Side-chain swaps in a minibinder against a putative Se/S carrier protein

The target was the putative Se/S carrier protein-like domain-containing protein from Eubacteriales.

Target sequence: MLYLMTFSSHFDAIFANRTLKSAGLDVRLMPVPRAVSASCGTCVCFPMKEGARPPEALWRRLVWERLYSQCDGVWTELARGPSRGGPC

Starting binder sequence: MERRRRQMYRRIEEFRREARRRAARARSARGVSKGERERFVRESNAAAEDSARQFENIVRKSNDLDEFAEVYGLLIAILAELDGGVEAVLNA

In silico complex, binder last:
Amino acid sequence: MLYLMTFSSHFDAIFANRTLKSAGLDVRLMPVPRAVSASCGTCVCFPMKEGARPPEALWRRLVWERLYSQCDGVWTELARGPSRGGPC
Amino acid sequence: MERRRRQMYRRIEEFRREARRRAARARSARGVSKGERERFVRESNAAAEDSARQFENIVRKSNDLDEFAEVYGLLIAILAELDGGVEAVLNA
């Protein structure tokens, strides 16, 4: 199953790409596909085995916008990321 | 390090030129309205300029050659994605 994480800036995407690769994920840094969002941006795309989830502690270190999964060629939004400015 | 930084600025300028050239090819599309073609070109150029400015800021602040390499790879990937968008408009 493919996952796609979007970012509000290229810097955050580059940091996420490095962080996820260092954790052993097969990550691609790429522009957000138009099918996912009309807004411009950069994302990381990585496969996970069915039923597997990225460690929550890992992506808590990232500043990200949205998370999607792909099923039958369709991207579905799963979650929204933390606000950069608020600890909440 | 300044030589590598100047190289990256040249690559970002090449990215700007290539992005405009590629986006402009959508003006030849026959399966969409003129308004749709011009919107695609306008939005693609705006996105490329925004990305170029962000990359310039990263390059200006960074002393990390691996970060420069990642920026360069992303410039290439964005141009490839733009080609895909142009092809979609041309084949509409």
């Amino acid at each position: 199953m493919l996952y796609l994480m979007t970012f509000s800036s290229h810097f955050d995407a580059i940091f996420a790409n490095r962080t996820l690769k260092s954790a052993g994920l097969d990550v691609r840094l790429m522009p957000v596909p138009r099918a996912v969002s009309a807004s411009c941006g950069t994302c990381v795309c990585f496969p996970m085995k069915e039923g597997a989830r990225p460690p929550e502690a890992l992506w808590r270190r990232l500043v990200w916008e949205r998370l999607y999964s792909q099923c039958d060629g369709v991207w579905t939004e799963l979650a929204r990321g933390p606000s950069r400015g608020g600890p909440c | 390090m300044e030589r590598r930084r100047r190289q990256m600025y040249r690559r970002i300028e090449e990215f700007r030129r290539e992005a405009r050239r590629r986006a402009a090819r959508a003006r030849s599309a026959r399966g969409v309205s003129k308004g749709e073609r011009e919107r695609f070109v306008r939005e693609s150029n705006a996105a490329a300029e925004d990305s170029a400015r962000q990359f310039e800021n990263i390059v200006r602040k960074s002393n990390d050659l691996d970060e420069f390499a990642e920026v360069y790879g992303l410039l290439i990937a964005i141009l490839a994605e733009l080609d895909g968008g142009v092809e979609a408009v041309l084949n509409a």

All structures and outcomes here were computed predictions, and none was confirmed by experiment.

When L74V and I78A were introduced into helix 3 of the starting binder, binding was predicted to weaken. L74 had rested against target L29 and T42, while I78 grazed target H10 and P31. The mutant could not be placed reliably, perhaps because shorter side chains left that surface poorly covered. The start remained the working design, which changed only when a mutant improved on it.

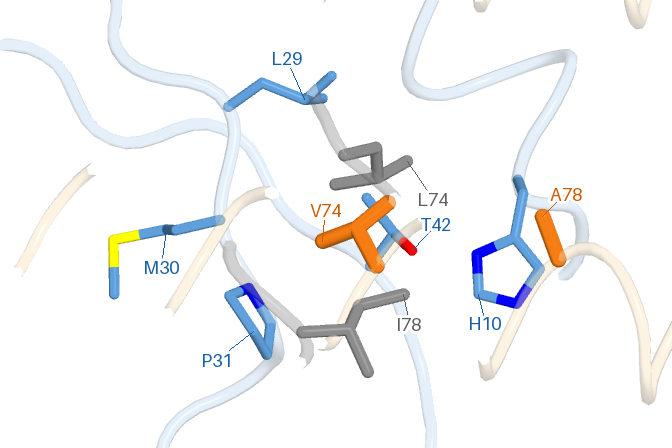
L74V and I78A near target H10, L29, P31 and T42, with old side chains gray, new ones orange and target residues blue. Throughout, dashed lines are the polar contacts of just the one model drawn; the text goes by what most predictions agree on, which may be fewer bonds.

The predicted consequence of I58D with E67D was a loss in complex formation. I58, on helix 2, had packed against target F11, and E67 had brushed target R18. No dependable pose emerged. Putting a charge against an aromatic ring was a plausible cost, though neither swap was tested alone.

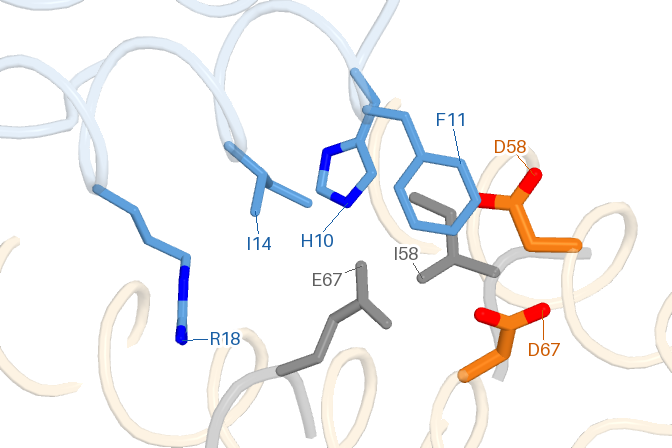
I58D and E67D near target F11 and R18.

Next came E70H, and predicted affinity worsened. E70, on helix 3, had formed a salt bridge with target R18. The mutant's placement was uncertain, but a mostly neutral histidine would be a poor substitute in that charge pair.

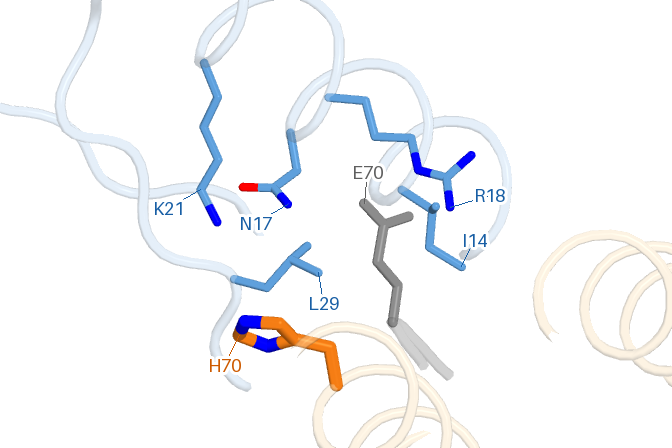
E70H near target I14, N17, R18 and L29.

With A47R and D64N introduced, modelled binding stayed about the same. On helix 2, A47 had lacked a steady partner, whereas R47 reached target C40 but sat near the like charge of target R34. In the binder's loop, N64 gave up the salt bridge to target R18, and binder E67 packed against that arginine. Gains and costs may have cancelled, and neither swap was kept.

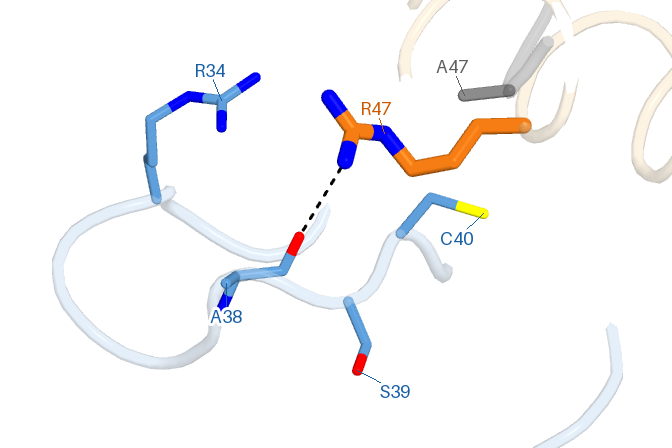
A47R near target R34 and C40.

For E67K, the computed result was a loss in binding. E67 had only skimmed target R18, yet the mutant had no convincing pose. Lysine probably brought repulsion where glutamate had offered a complementary charge.

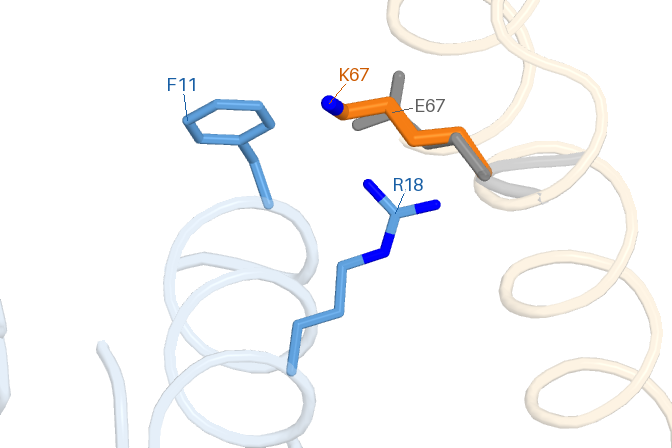
E67K laid onto the earlier design's pose, near target F11 and R18.

A47L and E70N followed, and expected affinity fell. A47 had made no lasting contact, and the new arrangement was unresolved. Removing the charge that paired E70 with target R18 seemed the likelier cause, although the leucine could have contributed.

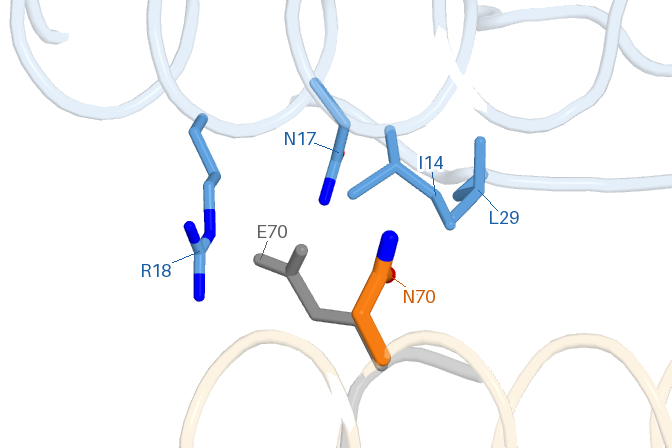
E70N laid onto the earlier design's pose, near target N17 and R18.

When F55I and D64F were made together, binding was predicted to weaken. The swaps removed both the helix 2 ring that lay against target H10 and the loop carboxylate that paired with target R18. Either loss might explain why no reliable complex emerged.

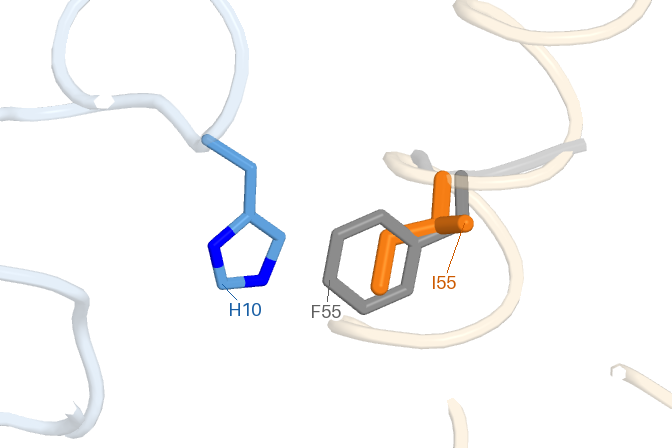
F55I laid onto the earlier design's pose, near target H10.

E67V with G84E brought a predicted gain in complex formation. V67 touched target R18 only lightly, as E67 had, and binder position 84, further along helix 3, had no steady contact before or after. The contacts did not explain the gain. Both swaps entered the working design.

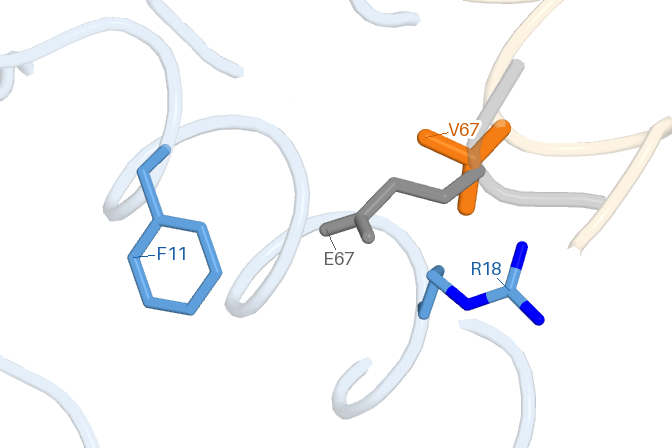
E67V near target F11 and R18.

The next mutant carried V71G and L82V, and predicted affinity dropped sharply. V71 had only grazed target I14, and L82 target R34, yet the mutant could not be placed with confidence. Glycine may have destabilized helix 3, but its effect was not isolated.

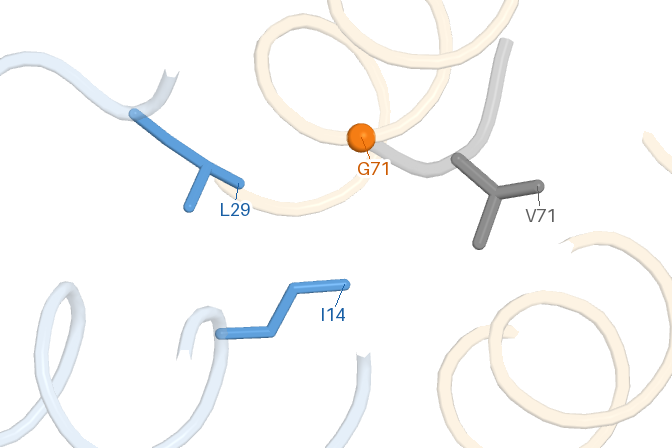
V71G near target I14 and L29.

With S51Y introduced, binding was expected to weaken greatly. S51, on helix 2, had nestled against target H10 and hydrogen-bonded to it. No trustworthy pose remained. Tyrosine also has a hydroxyl, but carries it on a ring that probably did not fit.

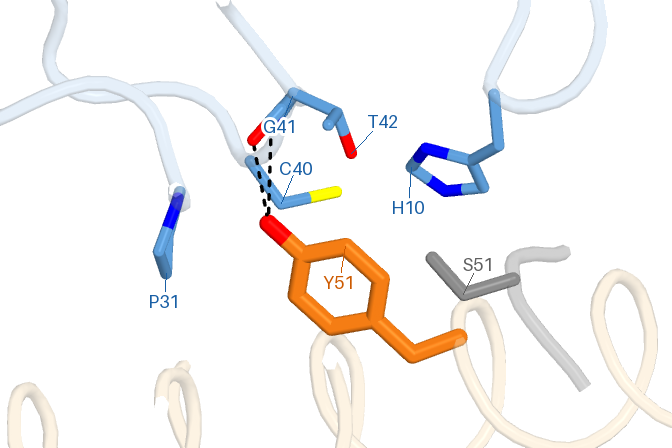
S51Y near target H10, P31, C40 and T42.

The modelled consequence of F55Y was a large loss in binding. F55 had leaned on target H10, and adding just a hydroxyl left the binder's placement in doubt. That group may have lacked room or a hydrogen-bond partner.

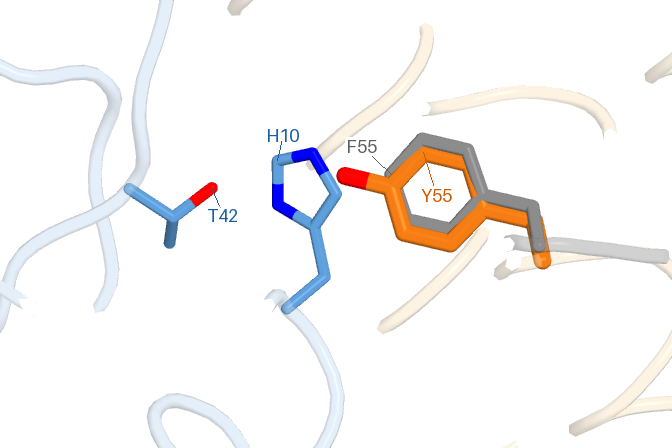
F55Y near target H10 and T42.

Then came E70D, and predicted affinity improved. D70 kept the glutamate's hydrogen bond to target N17 and salt bridge to target R18, and added packing against target I14 and L29. Binder D64 lost its bridge to R18, but binder D66 now met that arginine and V67 met target I14. The shorter acid apparently let helix 3 sit closer, and it joined the working design.

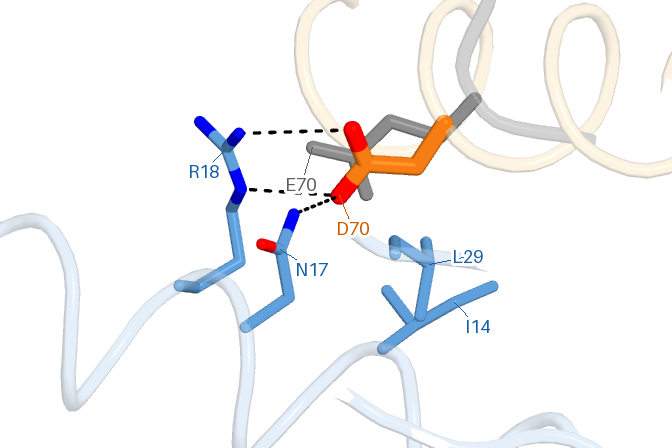
E70D near target I14, N17, R18 and L29.

When A77G and E81S were introduced into helix 3, binding was predicted to improve. G77 retained little of alanine's contact with target P31. S81 stayed against that proline and traded glutamate's salt bridge with target R34 for hydrogen bonds to it, one involving backbone. Smaller residues may have allowed a closer approach to this target loop. Neither swap was tested alone, and both were carried forward.

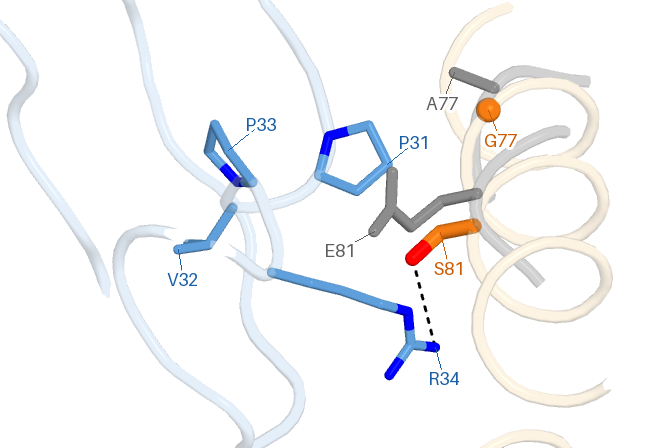
E81S and A77G near target P31 and R34.

For F55L, the computed effect on complex formation was a loss. Leucine still packed against target H10, and binder L74 gained contact with it too. The flat phenylalanine ring presumably matched the histidine better than a branched side chain did.

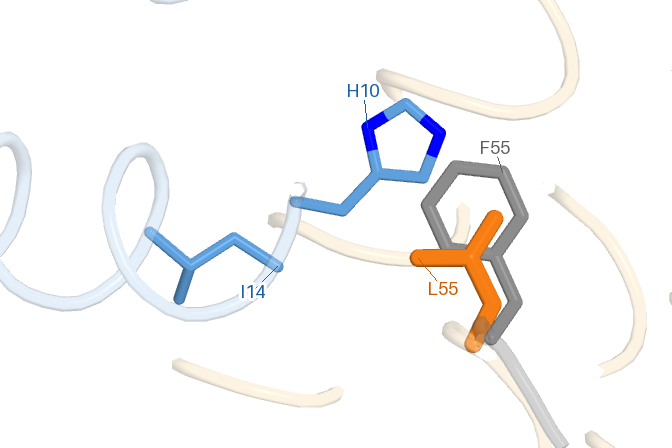
F55L near target H10 and I14.

F55M and L74F were tried together, and predicted affinity worsened severely. F55 had covered target H10, while L74 by now fitted among target I14, L29, M30 and T42. The mutant had no credible pose, which could reflect crowding at position 74, loss of the ring at 55, or both.

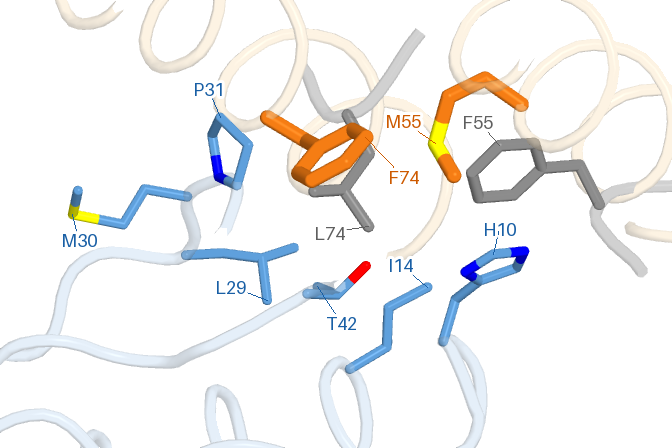
L74F and F55M near target H10, I14, L29, M30 and T42.

With S51M in place, modelled binding became much weaker. Methionine could not reproduce serine's hydrogen bond to target H10, and the complex was left uncertain. Together with the tyrosine result, this suggested a tight site suited to a small polar residue.

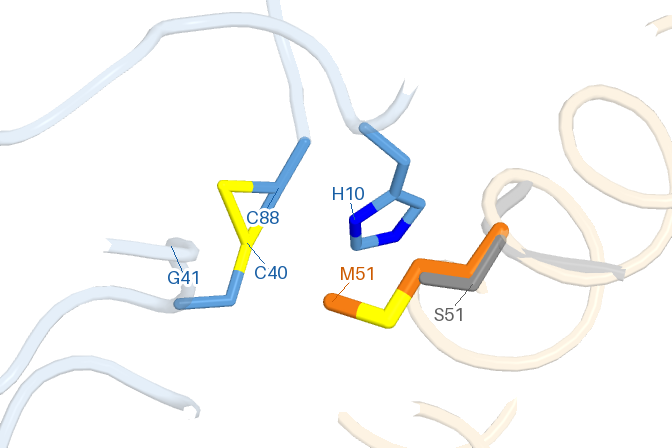
S51M laid onto the earlier design's pose, near target H10 and C40.

D50A with G77L produced a large predicted loss in binding. Binder position 50, on helix 2, had no steady contact in either form. L77 packed against target P31, which glycine had hardly reached, but binder S81 lost its backbone hydrogen bond with target R34. Leucine may have propped the surfaces apart, though a cost from D50A could not be excluded.

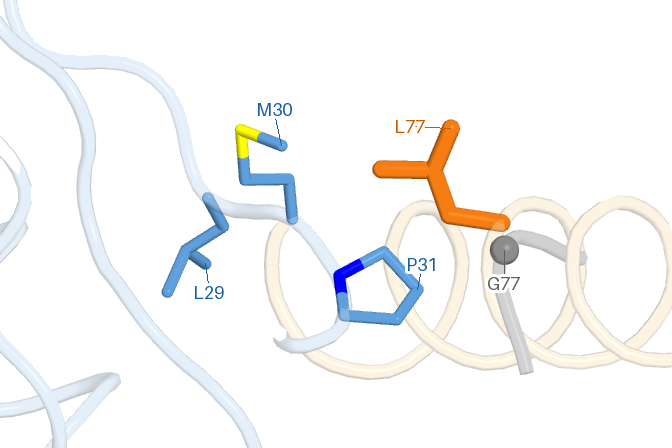
G77L near target L29, M30 and P31.

D70Y followed, and expected affinity declined. Tyrosine kept aspartate's contacts with target I14, L29 and N17 and added packing against target R18, while binder Q54 reached target S9. However, binder D66 lost the salt bridge it had by then formed with R18, and V67 and S81 lost their packing on target I14 and P31, respectively. The larger ring probably shifted helix 3 at its neighbours' expense.

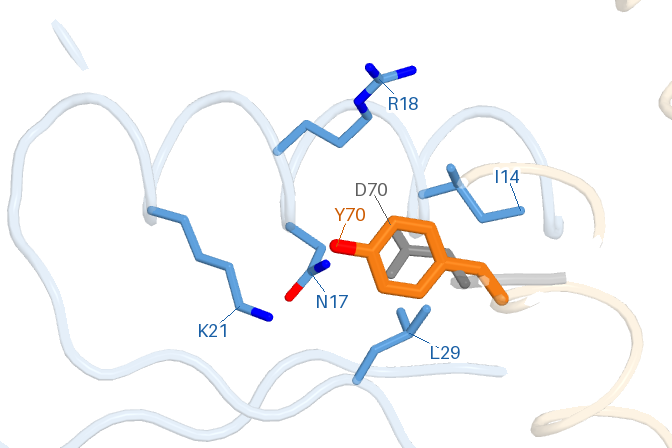
D70Y near target I14, N17, R18 and L29.

The best design overall carried E67V, E70D, A77G, E81S and G84E. It was predicted to bind far better than the start, with a confidently modelled interface.

Final binder sequence: MERRRRQMYRRIEEFRREARRRAARARSARGVSKGERERFVRESNAAAEDSARQFENIVRKSNDLDVFADVYGLLIGILASLDEGVEAVLNA

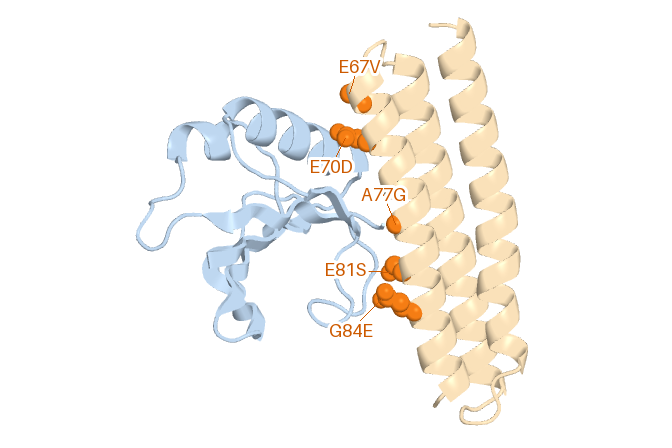
The final complex, with the target pale blue, the binder pale orange and side chains that differ from the start as orange spheres.

On helix 2, the predictions favored a binder that surrounded target H10 with a small hydrogen-bonding S51, a Q54 bonded to the histidine's backbone, and a phenylalanine at 55. Hydrophobic I58 extended this patch to target F11. Bulky residues at 51, and either leucine or tyrosine at 55, were disfavored.

On helix 3, they favored leucine at 74 against target I14, L29, M30 and T42, and a short acid at 70 that packed closely and hydrogen-bonded to target N17. Target R18 was served by acidic D66 and nonpolar V67, while the small pair G77 and S81 suited target P31 and R34. The predictions argued against lysine at 67 and histidine or tyrosine at 70. On the weaker evidence of paired swaps, they also argued against an acid at 58, glycine at 71, resizing L74 and adding bulk at 77.